Designing a nanobody against Protein singed

How does a nanobody grip a largely helical surface where aromatic rings, leucines and alanines lie among charged and polar groups? This site on Protein singed, from Enterobacteriaceae, poses that problem: burying nonpolar surface is favorable, but taking water away from polar groups has a cost.

Target sequence: MITYITVEDVNSILGATWTDESKKAKSVLMANTWMNGLNLKLPRDKATHETIIPDDVKQAGAYAALAAANGGLYQKEN

Starting nanobody: DVQLQASGGGSVQAGGSLRLSCVASQNISSFGYIGWYRQVPGSQRERVALIVGGSIYYAGSVEGRFTISRDNAKNSIYLQMNNLKPEDSAVYYCRALSTRLYWGQGTQVTVSS

The predicted pose of the binder on its target:
């Protein structure tokens, strides 16, 4: 499972008040789970061979965490 | 709330092309998550093409044949579908993430052999 973003990442991107402290860990877990389900093809660092999470993908992940905190990330399809 | 209206579907012979359009009721490009999905009856919606931030991703089954794009001035998202196959027949939906994840209404694509 790839970690796209951390609570610290979301705080940095959206500011530390994006949701209640008690919701942050679960919201970020939900966002990472959702992002992993997308099966994105991510670049690799040529020198280290590590997977790179581009900054704009991290930004999208932060908005996914916000949506999760608001109950809007996993919506019914029917 | 964001409203998404998809159009451009229709019937086409295999090998043909269609261009789908999705118009948003407000500017959604700044939130960094826009996509096209499709669904055949009795199946879950599957991801076809996605813009995530400034990056574009395609399902393997459509890579090289489909092109996703957007026109921010028109609040529109496009899917250019070339070399269509019968297995591409489905209802196509656009999707966007703002403060919530939204689905558009679907448009039917039918590819006959």
């Amino acid at each position: 499972m790839i970690t796209y973003i951390t609570v610290e990442d979301v705080n940095s991107i959206l500011g530390a008040t994006w949701t209640d402290e008690s919701k942050k860990a679960k919201s970020v877990l939900m966002a990472n789970t959702w992002m992993n389900g997308l099966n994105l093809k991510l670049p690799r660092d040529k020198a280290t061979h590590e997977t790179i999470i581009p900054d704009d993908v991290k930004q999208a992940g932060a908005y996914a965490a916000l949506a999760a905190a608001n109950g809007g990330l996993y919506q019914k399809e029917n | 709330d964001v409203q998404l209206q998809a159009s451009g579907g229709g019937s086409v012979q295999a090998g043909g092309s269609l261009r789908l359009s999705c118009v948003a009721s407000q500017n959604i490009s700044s939130f960094g998550y826009i996509g096209w999905y499709r669904q055949v009856p009795g199946s879950q919606r599957e991801r076809v093409a996605l813009i995530v931030g400034g990056s574009i991703y395609y399902a393997g089954s459509v890579e090289g044949r489909f092109t996703i794009s957007r026109d921010n001035a028109k609040n529109s998202i496009y899917l250019q579908m070339n070399n269509l196959k019968p297995e591409d027949s489905a209802v196509y939906y656009c999707r966007a993430l703002s403060t919530r994840l939204y689905w558009g209404q679907g448009t039917q694509v039918t590819v006959s052999s």

All structures and changes in binding here are computed predictions, unconfirmed by measurement. Numbering is sequential along each chain, without an antibody scheme. Target residues are labelled as such, and all others are the binder's. Each round alters the template, the best design so far.

1. Q: L97 in CDR3 rests against target Y63 and A64. True or false: L97→K weakens predicted binding. A: True, and the template stays. No reliable bound arrangement emerges, probably because lysine brings a charge onto a nonpolar patch.

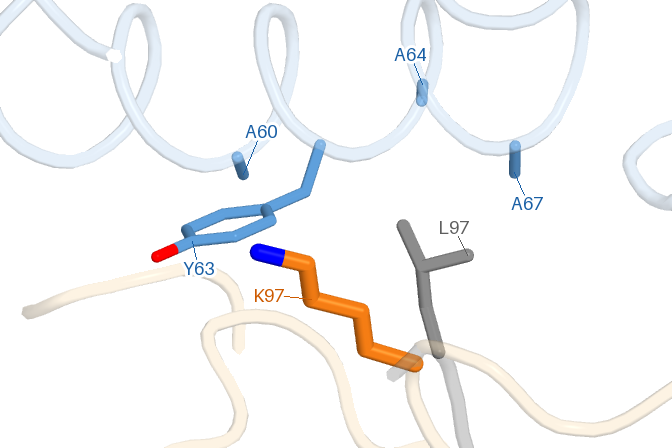
L97→K overlaid on the template's pose near target Y63 and A64, with the old side chain gray, the new one orange and target residues blue. Each close-up shows one of several predicted models, with close polar atoms joined by dashes; the text goes by what most predictions agree on, which may be fewer bonds.

2. Q: In CDR3, T99 grazes target A67 and N70, while L101 contacts target W34 and L73 and hydrogen-bonds through its backbone to target G72 and Q75. Which way does predicted binding move with T99→H and L101→F? A: Downward, so both are dropped. The binder cannot be placed with confidence. Either ring may crowd the interface.

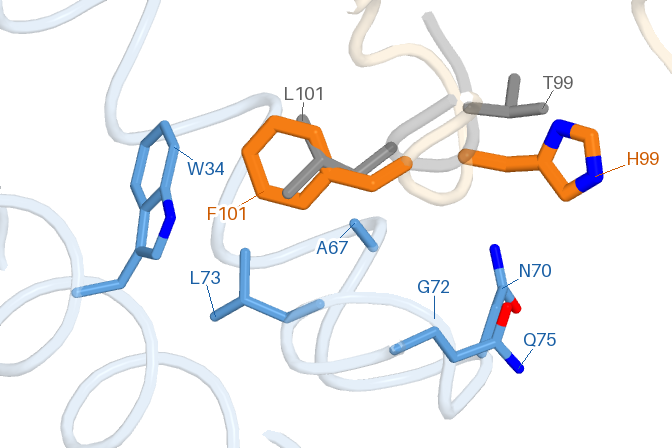
T99→H and L101→F with target W34, A67, N70 and L73.

3. Q: V52 in CDR2 touches target L40. Is the V52→L variant predicted to bind more strongly or weakly than the template? A: Neither, and it is not kept. Leucine also reaches target A60, but Y57 loses its packing against target K41, so gain and loss may cancel.

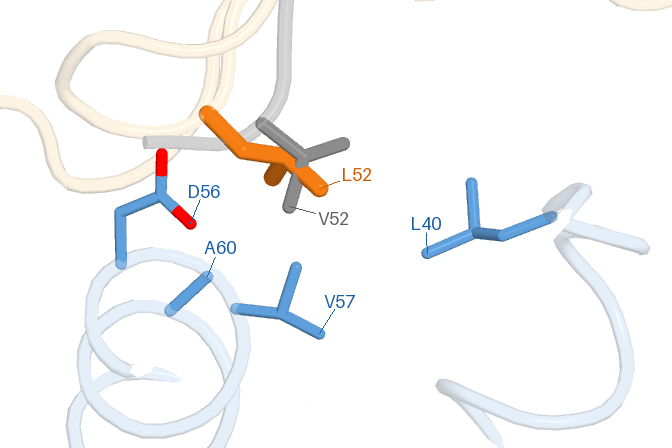
V52→L with target L40 and A60.

4. Q: F31 in CDR1 has no lasting target contact. Does F31→L give better predicted affinity? A: No, about equal, and F31 stays. Leucine does not engage the target either, which may explain the tolerance. New hydrogen bonds from T99 and R100 to target N70 bring no evident benefit.

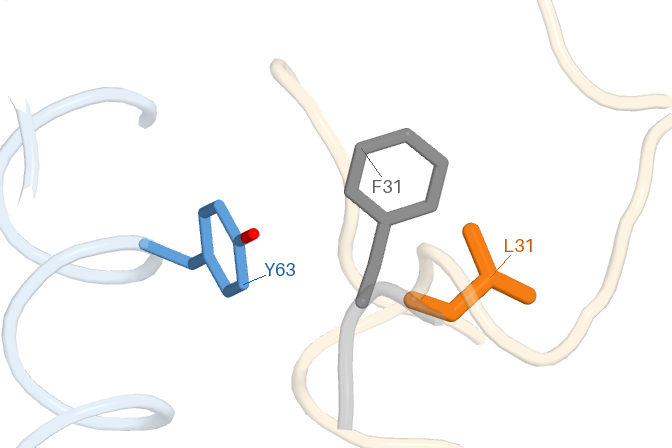
F31→L with target Y63.

5. Q: R95 in CDR3 makes no consistent contact in this template. True or false: R95→K weakens predicted binding. A: False; it barely shifts, and R95 stays. Lysine also finds no partner. V52 gains contact with target L38, while R47 loses its hydrogen bond to that residue and L101 leaves target W34. One long cation seems able to replace another here.

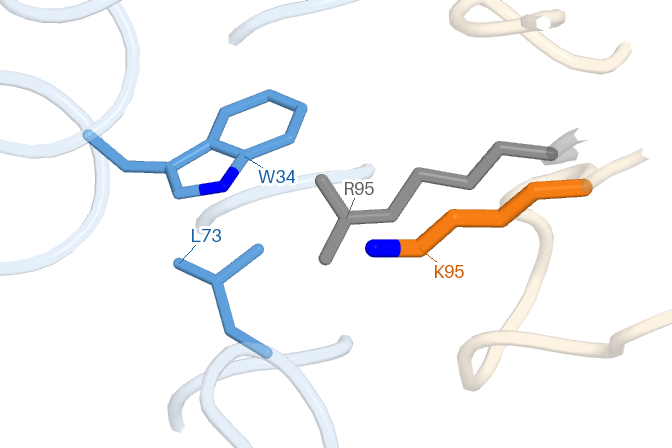
R95→K with target W34 and L73.

6. Q: V52 sits against target L40, and S98 in CDR3 brushes target Y63. Which direction does modelled binding take with V52→H and S98→F? A: Downward, and neither is kept. No dependable complex results. Polar histidine may suit the greasy surroundings of position 52 poorly, though its effect is not isolated.

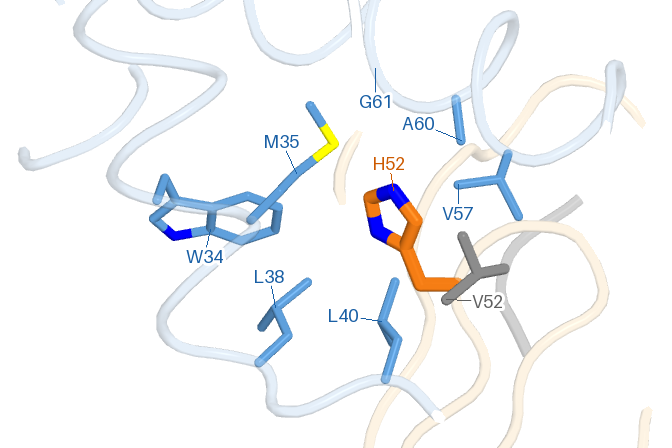
V52→H with target M35, L38, L40 and V57.

7. Q: G32 in CDR1 skims target A60, and L101 lies against target W34 and L73. Is the variant with G32→L and L101→Y a stronger or weaker binder in the model? A: Weaker, so the template stands. Its placement is uncertain. Tyrosine might strain the backbone hydrogen bonds at 101, but either substitution could be responsible.

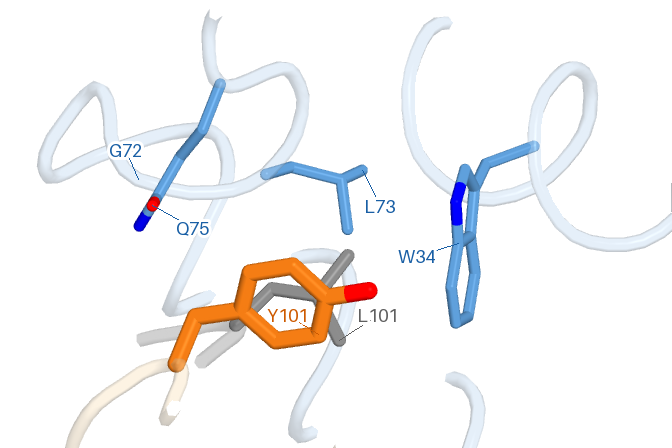
L101→Y overlaid on the template's pose, with target W34, G72, L73 and Q75.

8. Q: G53 in CDR2 just reaches target D56, and L97 contacts target Y63 and A64. Do G53→S and L97→I give better predicted affinity? A: No, poorer, and both are discarded. No clear binding mode appears. Position 53 may lack room for a side chain, or isoleucine's branch near the backbone may fit badly at 97.

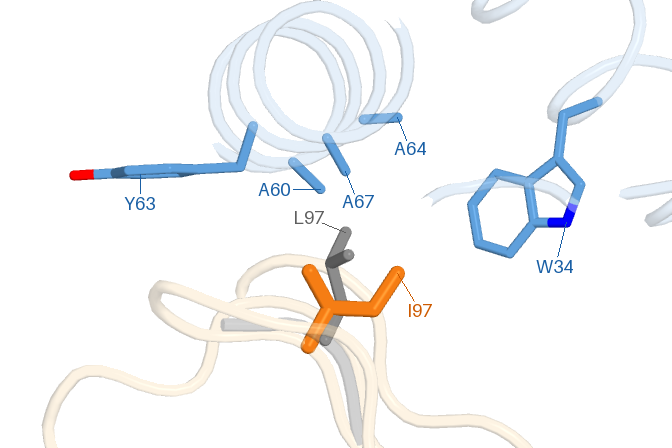
L97→I overlaid on the template's pose, with target W34, Y63 and A64.

9. Q: The backbone of G54 in CDR2 hydrogen-bonds to target D56, and S98 lightly touches target Y63. True or false: G54→S with S98→Y weakens predicted binding. A: False, it strengthens, and this becomes the template. S54 keeps the backbone bond and adds one from its hydroxyl to target D56, while Y98 packs against target Y63. T99 now contacts target L66 and bonds through its backbone to target N70. Both new side chains look well matched to their partners, but the credit cannot be divided.

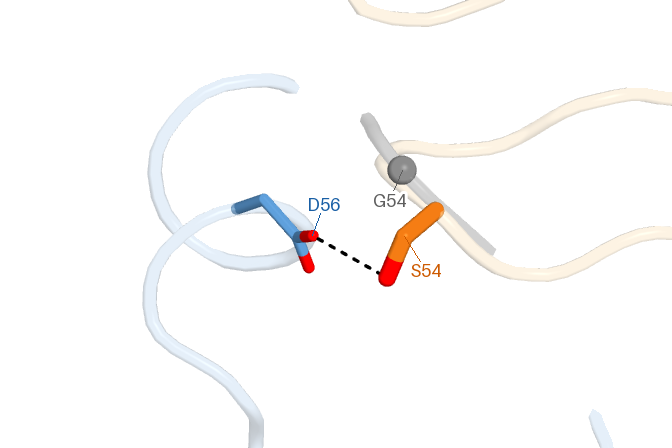
G54→S with target D56.

10. Q: T99 holds those contacts with target L66 and N70. Which way does predicted binding move with T99→Y? A: Downward, so tyrosine is not kept. Both contacts survive, while Y57 in CDR2 lets go of target L40 and K41. The bulky ring may shift the binder, though the local contacts do not explain the decline.

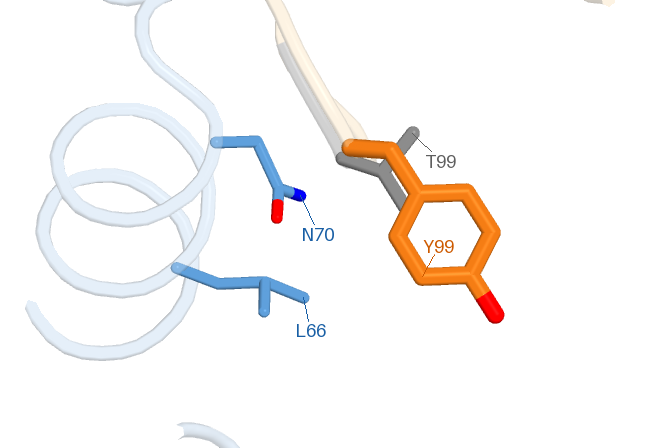
T99→Y with target L66 and N70.

11. Q: R100 in CDR3 leans on target G72. Is the R100→G variant expected to bind more strongly or weakly? A: More weakly, and R100 remains. Glycine only grazes target A67 and G72. Removing the side chain probably costs packing and loosens the loop.

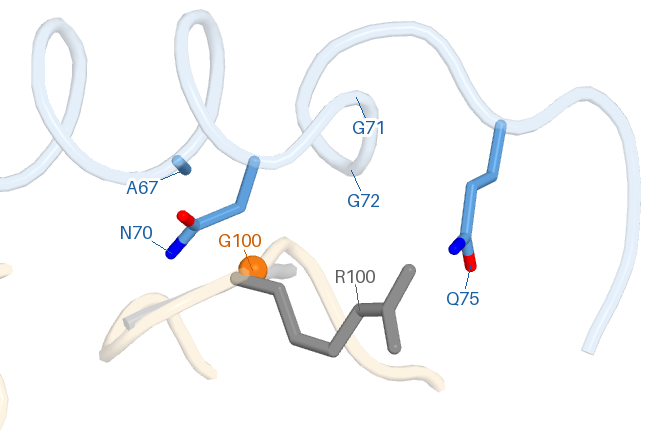
R100→G with target A67 and G72.

12. Q: R95 still lacks a steady partner on the target. Does R95→Y give better computed affinity? A: No, poorer, and it is dropped. Tyrosine gains no contact, T99 loses target L66 and N70, and the hydrogen bond from framework R47 moves from the backbone of target L38 to that of target G37. This suggests an indirect effect on how CDR3 sits.

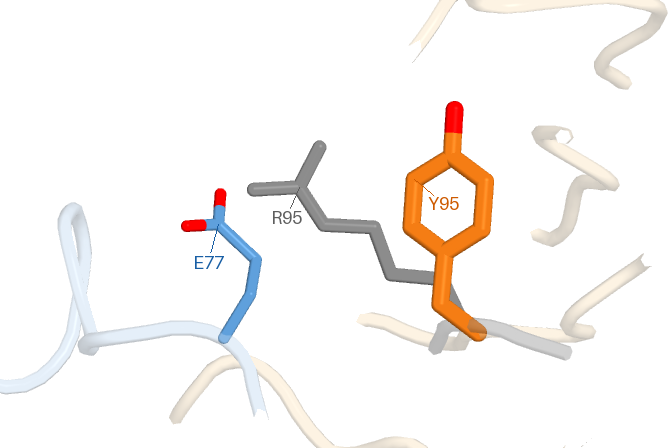
R95→Y with target E77.

13. Q: T99 touches target L66, with its backbone bonded to target N70. True or false: T99→D weakens predicted binding. A: False, it becomes far stronger, and D99 joins the template. The contacts are the same and so do not explain the gain. A short, acidic side chain might steady the loop's shape or improve its electrostatics.

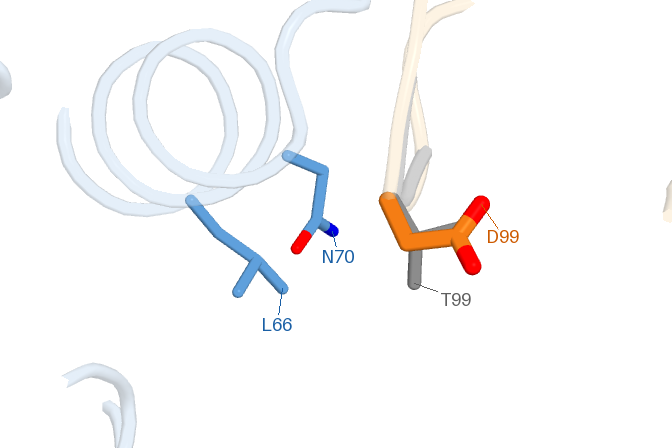
T99→D with target L66 and N70.

14. Q: G32 makes only glancing contact with target A60. Which direction does predicted binding move with G32→Y? A: Upward by a large margin, and Y32 is carried forward. The ring lies across target Q59, A60 and Y63, probably covering helix surface that glycine leaves bare. Y57 loses its contacts with target L40 and K41, so these appear dispensable.

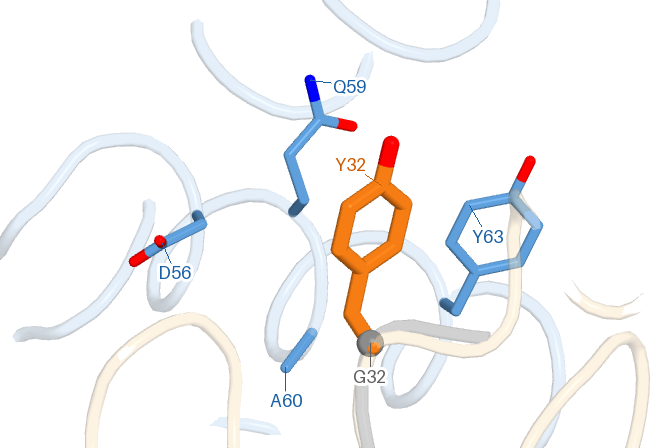
G32→Y with target Q59, A60 and Y63.

15. Q: L97 now nestles among target W34, Y63 and A64. Is the L97→V variant a stronger or weaker binder in the model? A: Weaker, so leucine stays. Valine retains only target W34, and L101 loses that same residue. New contacts from Y32, V52 and Y57 do not compensate. Valine is probably too short to span the patch.

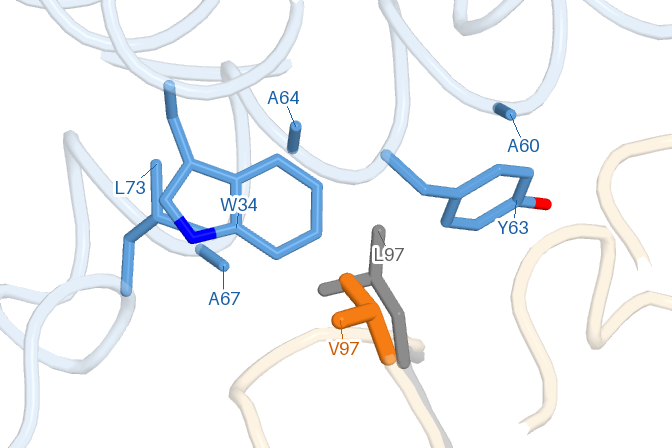
L97→V with target W34, Y63 and A64.

16. Q: R100 rests on target G72. Does R100→I give better predicted affinity than the template has? A: No, about equal, and the template is unchanged. Isoleucine keeps the contact. Together with the glycine result, this suggests that side-chain bulk matters more here than charge.

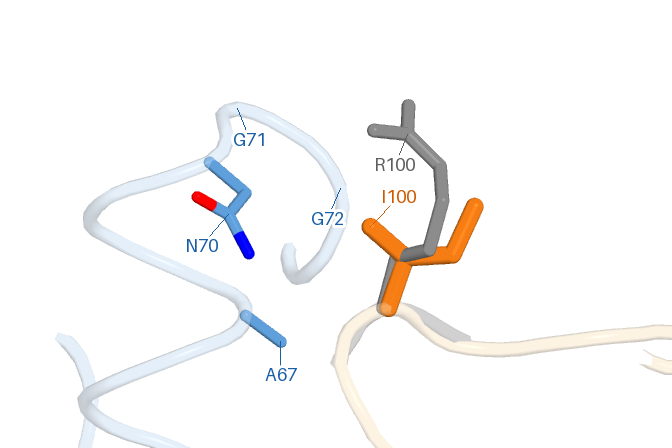
R100→I with target G71 and G72.

17. Q: Y32 covers target Q59, A60 and Y63, while D99 meets target L66 and N70. True or false: Y32→H with D99→W weakens predicted binding. A: True, and neither is adopted. All those contacts persist, leaving the cause unclear. Histidine's smaller, more polar ring or the exchange of aspartate for a bulky aromatic could each contribute.

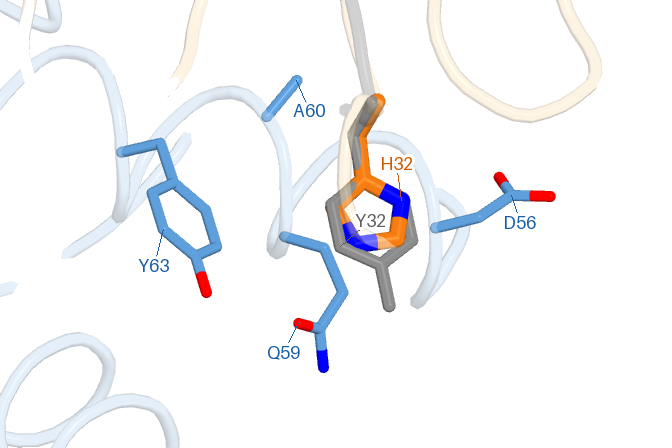
Y32→H with target Q59, A60 and Y63.

18. Q: Y32 lies over target Q59, A60 and Y63. Which way does modelled binding move with Y32→F? A: It stays about flat, and tyrosine is retained. Phenylalanine covers the same residues, V52 reaches target V57, and Y57 regains target L40 and K41. The ring seems to matter more than its hydroxyl.

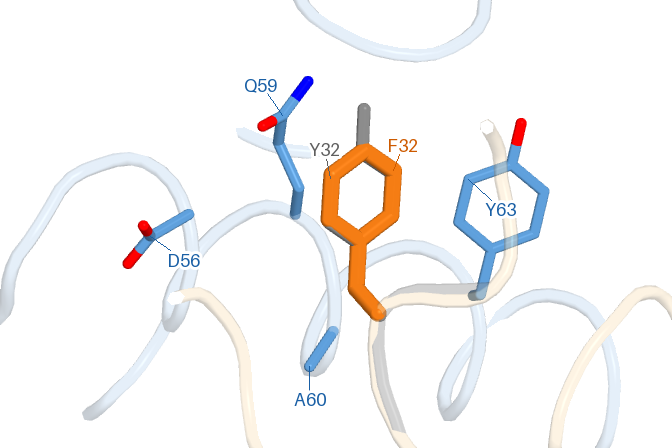
Y32→F with target Q59, A60 and Y63.

19. Q: G53 brushes target D56 and V57, while L101 contacts target W34 and L73 and bonds to target G72 and Q75. Is the variant with G53→L and L101→I predicted to be a stronger or weaker binder? A: Far weaker, and it is set aside. No trustworthy bound structure emerges. Leucine may clash at 53, or isoleucine may distort the bonded backbone at 101; this round cannot distinguish them.

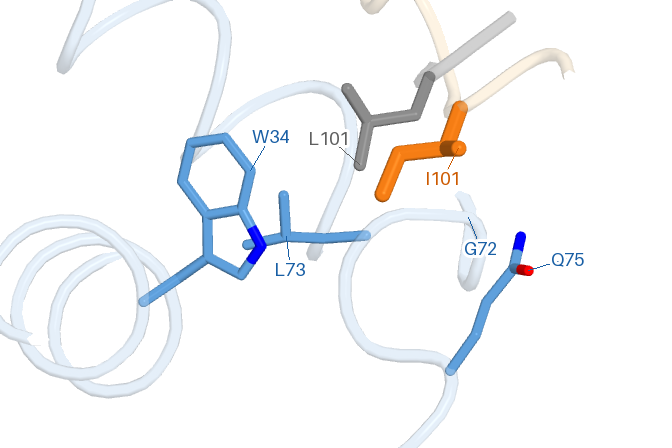
L101→I with target W34, G72, L73 and Q75.

The best design overall is that of round 14. It carries G32→Y, G54→S, S98→Y and T99→D, has a confidently modelled interface, and is predicted to bind far better than the starting nanobody.

Final sequence: DVQLQASGGGSVQAGGSLRLSCVASQNISSFYYIGWYRQVPGSQRERVALIVGSSIYYAGSVEGRFTISRDNAKNSIYLQMNNLKPEDSAVYYCRALYDRLYWGQGTQVTVSS

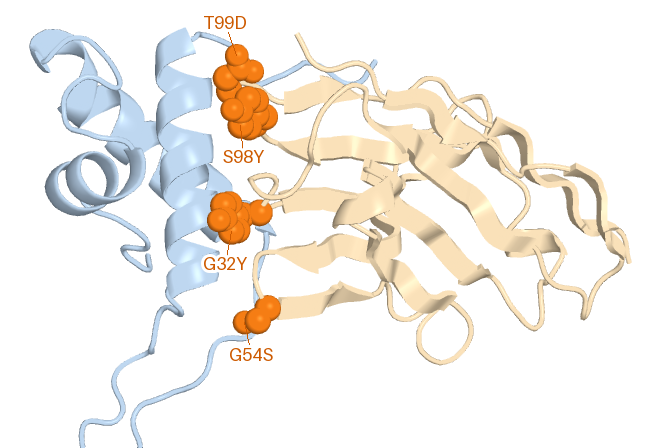
The final complex, with the target pale blue, the binder pale orange and the side chains that differ from the start as orange spheres.

What does this target want from a binder? The predictions favor leucines at 97 and 101 against the nonpolar surface of target W34, Y63, A64 and L73, with the backbone at 101 bonded to target G72 and Q75. They favor tyrosine or phenylalanine at 32 over target Q59, A60 and Y63, and aspartate at 99 beside target L66 and N70. S54 and Y98, facing target D56 and Y63 respectively, are favored as a pair.

Around these, Y33 and R47 hold target L38, valine or leucine at 52 meets target L40, and arginine or isoleucine at 100 covers target G72. R95 forms a salt bridge with target E77 in the final model.

The predictions argue against lysine or a shorter side chain at 97, tyrosine at 95 or 99, and glycine at 100. Histidine at 52 and replacements for G53 or L101 also look risky, although that evidence comes only from paired substitutions.